Fitting a nanobody to the ribosomal processing cysteine protease Prp

The site on Prp, a protease from Bacillota, poses a problem of mixed chemistry: its strands expose hydrophobic side chains right beside charged ones. A binder must cover the greasy parts without leaving a buried charge unpaired. The structures and binding effects described here all come from a predictive model, not from experiments.

Target sequence: MISVAITKRNNQYYSILFDGHAGYDDAGYDIVCSAVSVLVLNTINSIEKFTDDAMTTEFVEEDGHIFTTFPESLSEKSQVLLDAMLLGLEEIQKQYGDEYISLLYKEV

Starting nanobody: QVQLVESGGGLVRTGGSLRLSCAASGSTSDILSYKWYRQAPGLQREWIATIYLEGPPDYASSVEGRFTGSRENEETVYLYLNNLEPEDTAVYYCEVITFEEAKLYWGQGTQVTVSS

Structure prediction before any mutation:
């Protein structure tokens, strides 16, 4: 199962944690892992390319983790990009089921 | 901050069984999942199992059917190693990630040695 944890502070996106694992030999897991990781990475790259918003990203390739934080206010562009990312993640969860992807939301 | 202590390793014969444990302390309410890894001498670290807050564990194909993960509570997980082979000889590590800080925490590992 892939886990995506999303935190908000004062109704603003604060962090995204993608948590997977390498070496799980399951075709459904591989498909979902690839779809989720591309969607998360494309969103991060789009925020970096198209906005001046503050953002930090940490990658741990061996452990399959991506952690991104937004220490400051986000532009409307970034909020739309993150909302679009969530829409895509929710559709992936609907299609493949909770056994492949978990979405965790928390106000911090 | 989270501290992890693995235990339960030792020397067993081929076909033997062990129970490993991972005990977490500190800010444990923030733990997203527990993962088990192993590292044999001269090899890369290998993912073995993930134990979630809810739902069944995931296993690497190399150990599926022989190893069973379980959760005692939010702070303690087990890995049952059954039908051990010499190729299972490694240091076994527990890893957690916390979602508020996204910090990775590892224990020092517990040695498993399987003799013929």
């Amino acid at each position: 199962m892939i886990s995506v944890a999303i935190t908000k502070r004062n109704n603003q996106y604060y962090s995204i944690l993608f948590d997977g694992h390498a070496g799980y030999d399951d075709a459904g897991y591989d498909i979902v892992c690839s779809a989720v990781s591309v969607l998360v990475l494309n969103t991060i790259n789009s925020i970096e390319k198209f906005t001046d918003d503050a953002m930090t990203t940490e990658f741990v390739e061996e452990d399959g983790h991506i952690f991104t934080t937004f220490p400051e206010s986000l532009s409307e562009k970034s909020q739309v990009l993150l909302d679009a990312m969530l829409l895509g993640l929710e559709e992936i969860q609907k299609q493949y089921g909770d056994e492949y992807i978990s979405l965790l939301y928390k106000e911090v | 901050q989270v501290q992890l202590v693995e235990s339960g390793g030792g020397l067993v014969r081929t076909g033997g069984s062990l129970r490993l444990s991972c005990a977490a302390s500190g800010s444990t309410s923030d733990i997203l999942s527990y993962k088990w890894y192993r590292q044999a001498p001269g090899l890369q670290r290998e993912w073995i199992a993930t134990i979630y807050l809810e739902g069944p564990p995931d296993y690497a194909s190399s150990v599926e059917g022989r190893f069973t993960g379980s959760r005692e509570n939010e702070e303690t997980v087990y890995l049952y190693l059954n039908n051990l082979e010499p190729e299972d000889t490694a240091v076994y590590y527990c890893e957690v990630i916390t979602f508020e800080e996204a910090k990775l925490y590892w224990g020092q590992g517990t040695q498993v040695t399987v003799s013929s």

Numbering runs sequentially along each chain, without an antibody scheme, and every change is to the binder. At the start, its CDR1 meets target Asp19, CDR2 lies against target Met1, His21 and Tyr24, and CDR3 covers the strands around target Leu17. This design is the current lead until another outperforms it.

The first step, Phe99→Ile, raises predicted affinity and becomes the current lead. In CDR3, the ring lay against target Ala5, Leu104 and Lys106. Isoleucine keeps only the leucine contact, while neighboring binder Glu100 gains target Val108. A smaller hydrophobe may let the loop settle better, although several contacts elsewhere are lost.

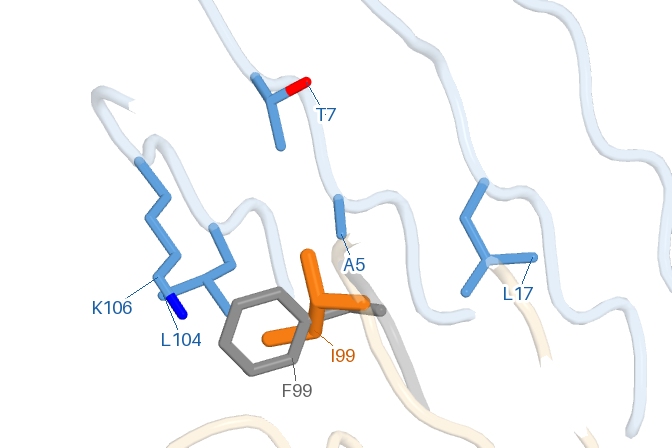
Phe99→Ile near target Ala5, Leu104 and Lys106, with the old side chain gray, the new one orange and target residues blue. Dashes in these pictures mark polar contacts in a single prediction; only those that persist from model to model count as bonds in the text.

Asp30→Ser + Tyr59→Gly + Leu104→Ile greatly underperforms in silico. Asp30 in CDR1 paired with target Lys106, Tyr59 in CDR2 grazed target Tyr24, and the binder's Leu104 in CDR3 rested on target Val60. The variant has no reliable pose, so the lost charge pair is only one suspect.

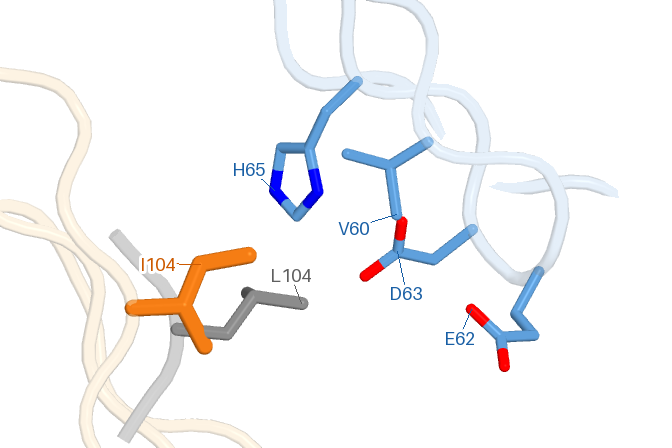
Leu104→Ile near target Val60, Glu62, Asp63 and His65.

Glu100→Asp is inferior by the score. Both acids form a salt bridge from CDR3 to target Lys106, but the shorter one no longer reaches target Val108. That loss may outweigh the new contacts with target Asp63 elsewhere.

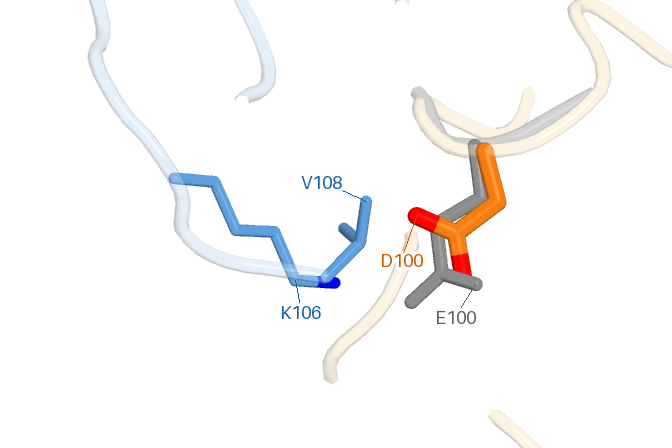
Glu100→Asp beside target Lys106 and Val108.

With Thr98→Val + Leu104→Lys, predicted affinity falls sharply. These CDR3 residues had brushed target Leu17 and leaned on target Val60, respectively. The model cannot place the variant with confidence, and neither change can be blamed alone.

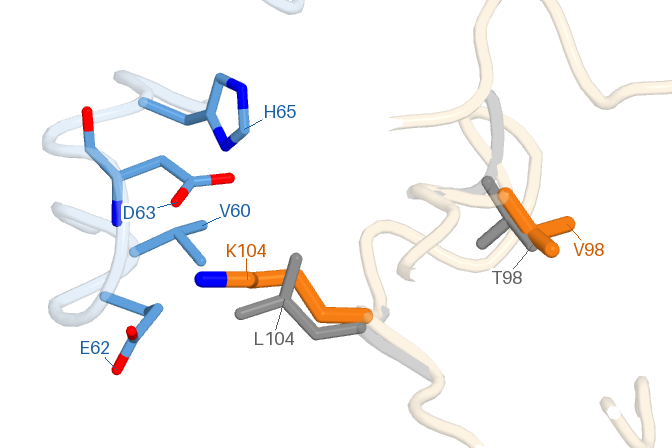
Leu104→Lys and Thr98→Val, laid onto the earlier pose, with target Val60, Glu62, Asp63 and His65.

Tyr52→Phe + Glu101→Val is far less likely to bind, by the model. Tyr52 in CDR2 lay against target Met1 and hydrogen-bonded to its backbone, while Glu101 in CDR3 only skimmed target Phe67. Both changes remove polar groups, but no dependable pose emerges to show which matters.

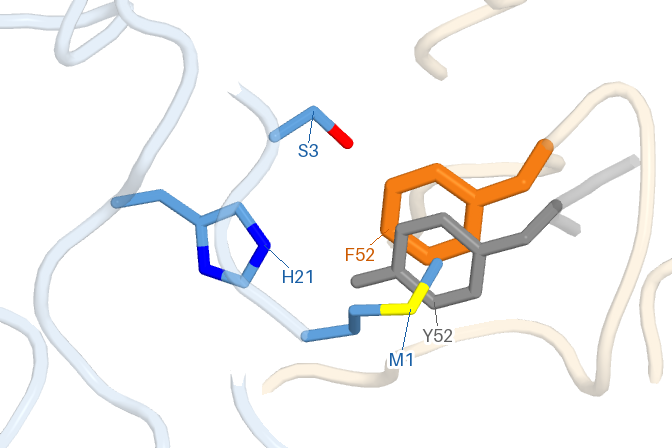
Tyr52→Phe near target Met1, Ser3 and His21.

Lys35→Asn is computed to be strongly unfavorable. From CDR1, the lysine formed salt bridges with target Asp19 and Asp63 and a hydrogen bond with target His65. Short, neutral asparagine makes only glancing contacts, and the pose shifts. This isolated change suggests that the acidic patch needs a long, positive side chain here.

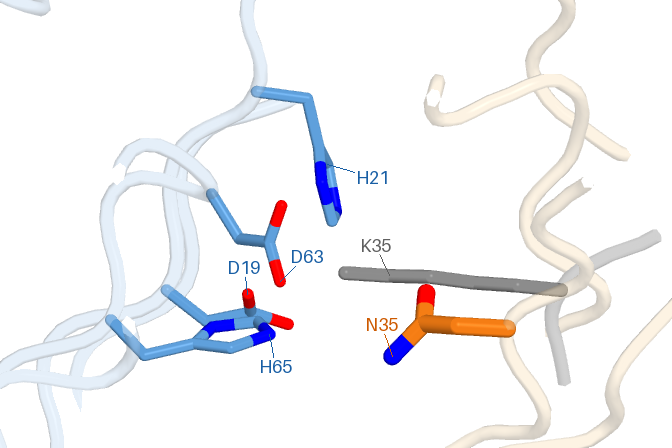
Lys35→Asn among target Asp19, His21, Asp63 and His65.

Ile99→Gly + Glu100→Asp + Leu104→Ile is markedly inferior by the score. It strips away the side chain touching target Leu104, repeats the unfavorable shortening beside target Lys106, and reshapes the residue on target Val60. With no credible pose, their shares remain unknown.

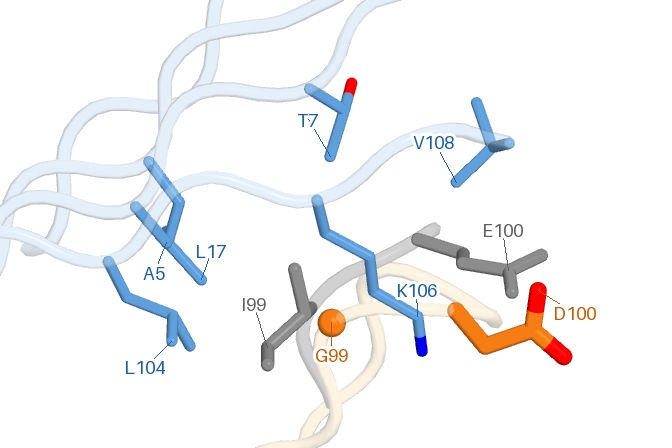
Ile99→Gly and Glu100→Asp, laid onto the earlier pose, near target Leu104, Lys106 and Val108.

Leu104→Arg outperforms the current lead in silico and replaces it. This binder position trades its contact with target Val60 for a salt bridge to target Asp19, and binder Lys35 regains a hydrogen bond to the backbone of target Gly20. Arginine's reach and broad charged tip plausibly suit the acidic patch. Charge alone may not suffice, since lysine here fared badly, though alongside another change.

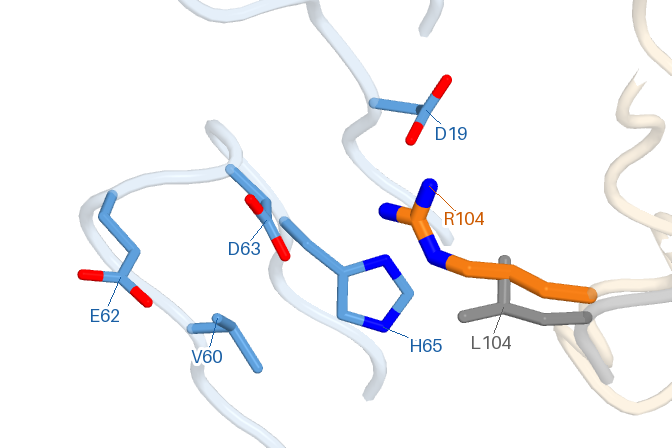
Leu104→Arg near target Asp19, Val60, Asp63 and His65.

Leu53→Arg + Ala102→Gly is more likely to bind, by the model, and both changes are carried forward. In CDR2, arginine just reaches target Leu104, where leucine had no stable contact. In CDR3, glycine loosens alanine's packing against target Leu17 and Phe67, while binder Ile97 recovers contact with target His65. The loop may sit more comfortably, but neither change is tested alone.

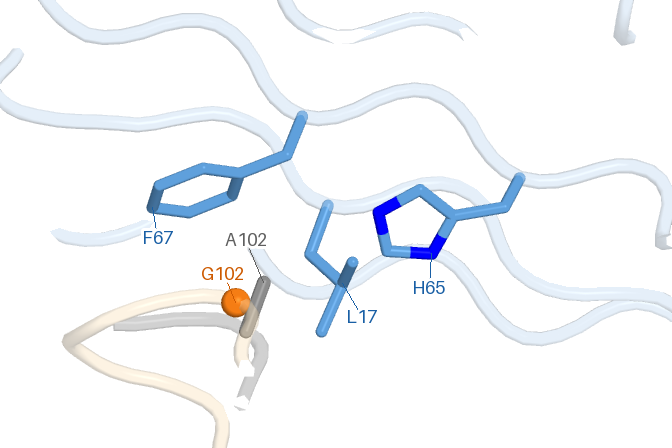
Ala102→Gly beside target Leu17, His65 and Phe67.

Predicted affinity drops steeply with Lys35→Leu + Asp58→Ile + Glu100→Asp. Position 35 loses its salt bridge to target Asp19. Position 58 in CDR2 loses hydrogen bonds to target Met1 and Tyr24, keeping only packing on the tyrosine. The acid at 100, by now paired with target Arg9, switches to target Lys106. Replacing polar partners with hydrocarbon is a likely cost, consistent with the earlier loss of Lys35.

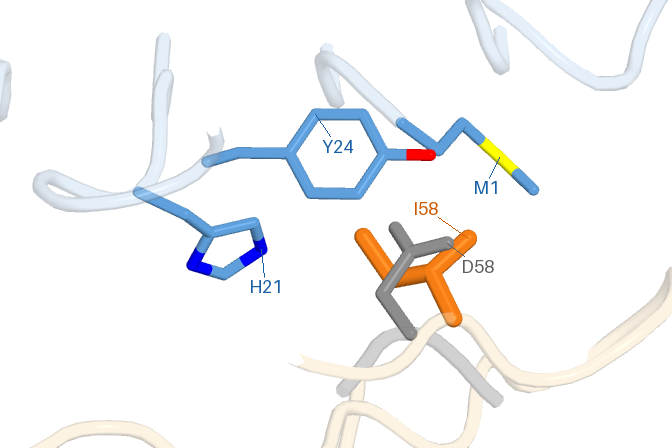
Asp58→Ile near target Met1, His21 and Tyr24.

Gly102→Lys underperforms badly in silico. Where glycine barely met the surface, lysine lies against target Ser15 and Phe67, and binder Glu100 swaps target Arg9 for Lys106. The added bulk may displace the loop, or the charge may be poorly tolerated beside an aromatic ring.

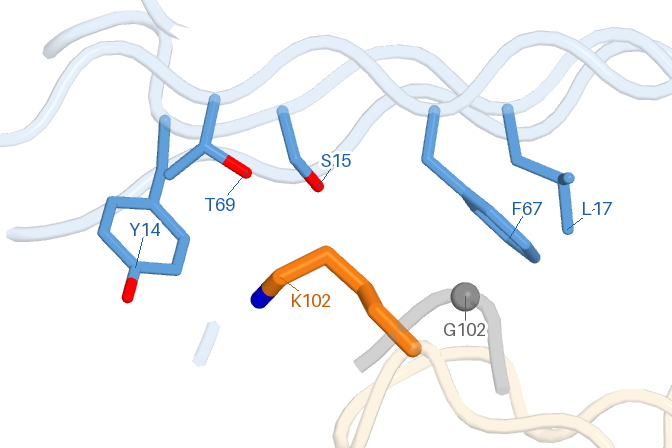
Gly102→Lys among target Ser15, Leu17 and Phe67.

Lys35→His + Tyr52→Leu + Glu101→Phe is computed to be highly unfavorable. It replaces the lysine paired with target Asp19, the tyrosine bonded to target Met1 and the acid near target Phe67. No trustworthy pose results, though losing Lys35 was already costly by itself.

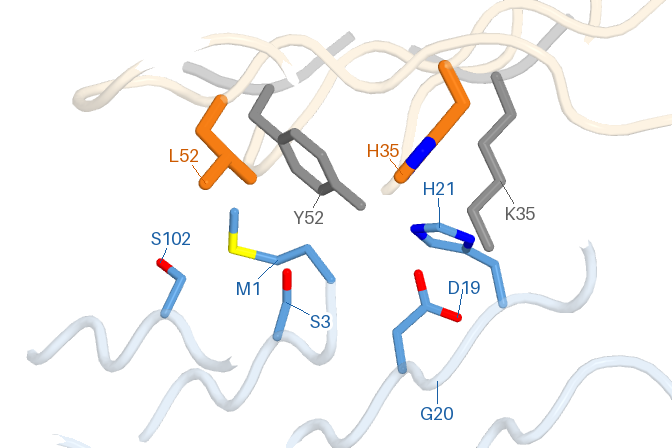
Lys35→His and Tyr52→Leu near target Met1, Asp19, Gly20 and His21.

Leu32→Ala + Gly102→Tyr makes binding much less likely, by the model. Trimming the CDR1 leucine gives up packing on target Ser3 and Leu17. Tyrosine spreads over target Leu17, Val60, His65 and Phe67, yet binder Lys35, Trp47 and Asp58 each lose a contact. Either change could be responsible, but the result fits the idea that bulk at 102 disturbs the wider interface.

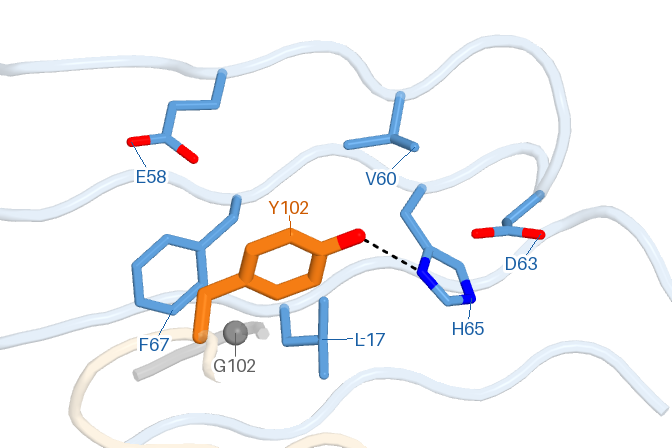
Gly102→Tyr among target Leu17, Val60, His65 and Phe67.

Tyr52→Phe + Arg53→His leaves predicted affinity about the same and is not adopted. Phenylalanine loses the hydrogen bond but packs against target Met1 and His21, while histidine drops the faint contact with target Leu104. The hydroxyl at 52 thus looks dispensable here, which casts suspicion on Glu101→Val in the earlier pairing.

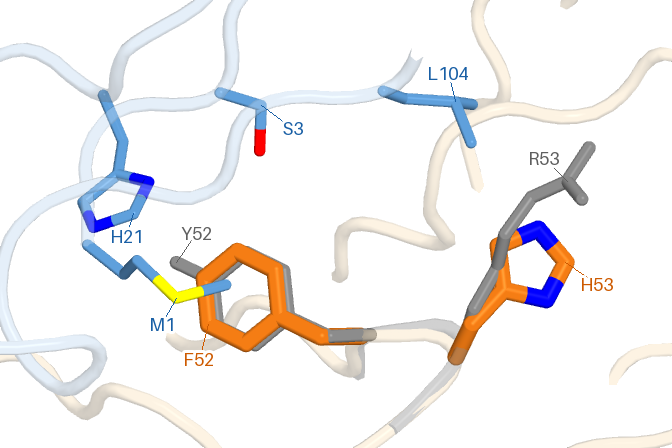
Tyr52→Phe and Arg53→His near target Met1, His21 and Leu104.

Ser33→Thr + Arg104→Leu is level by the score, so the current lead stays. Binder Arg104, which in this lead pairs with target Asp63, gives way to a leucine resting on target His65. Threonine in CDR1 turns a weak contact with target Asp19 into a hydrogen bond, perhaps offsetting the lost salt bridge.

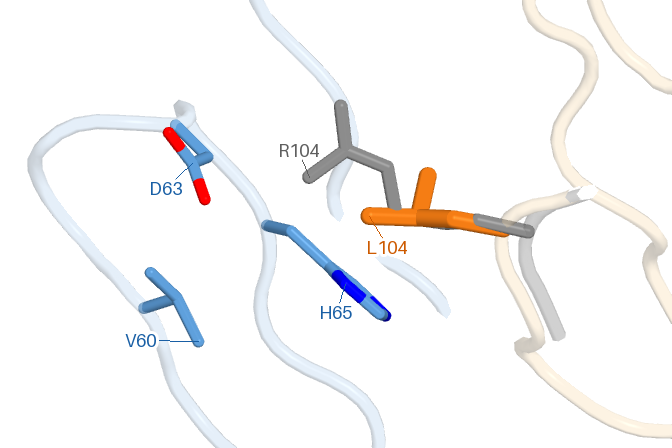
Arg104→Leu near target Val60, Asp63 and His65.

Ser29→Asp + Ile97→Leu + Glu100→Thr is computed to be favorable and becomes the current lead. Position 29 in CDR1 still only grazes target Lys106. Leu97 keeps target Leu17 and Asp19 but leaves His65, and Thr100 gives up the salt bridge to target Arg9 for light contacts. Binder Arg104 pairs with target Asp19 again, which may help, but these contacts do not clearly explain the gain.

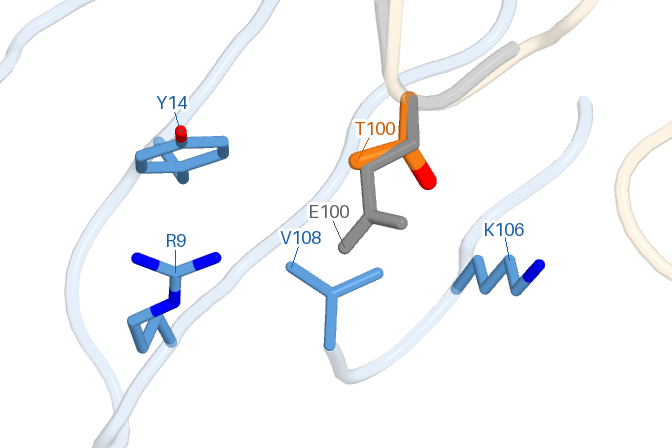
Glu100→Thr near target Arg9, Tyr14, Lys106 and Val108.

That design is the best overall, far superior to the start by the score, and its interface is predicted with confidence. It carries Ser29→Asp + Leu53→Arg + Ile97→Leu + Phe99→Ile + Glu100→Thr + Ala102→Gly + Leu104→Arg.

Final nanobody: QVQLVESGGGLVRTGGSLRLSCAASGSTDDILSYKWYRQAPGLQREWIATIYREGPPDYASSVEGRFTGSRENEETVYLYLNNLEPEDTAVYYCEVLTITEGKRYWGQGTQVTVSS

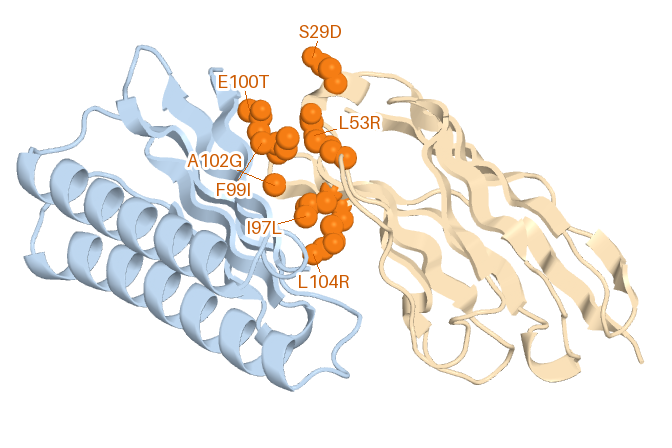
The final complex, with the target pale blue, the binder pale orange and side chains that differ from the start as orange spheres.

The predictions favor a binder that answers target Asp19 with positive charge. Lys35 has the clearest support, and Arg104 helps, although leucine there is tolerated alongside Thr33. Around this center they favor moderate aliphatic side chains: binder Leu32 and Leu97 on target Leu17, and Ile99 rather than phenylalanine against target Ala5, Leu104 and Lys106. At the edges, the best design holds target Met1 with an aromatic ring at 52 and a hydrogen bond from Asp58, covers target His21 with framework Trp47, and pairs Asp30 with target Lys106, though none of these is tested alone.

The modelled results argue against replacing Lys35, putting a large side chain at binder position 102, or shortening Glu100 to aspartate, even though position 100 need not be acidic. Extra contacts seem to pay only when the rest of the interface stays well seated.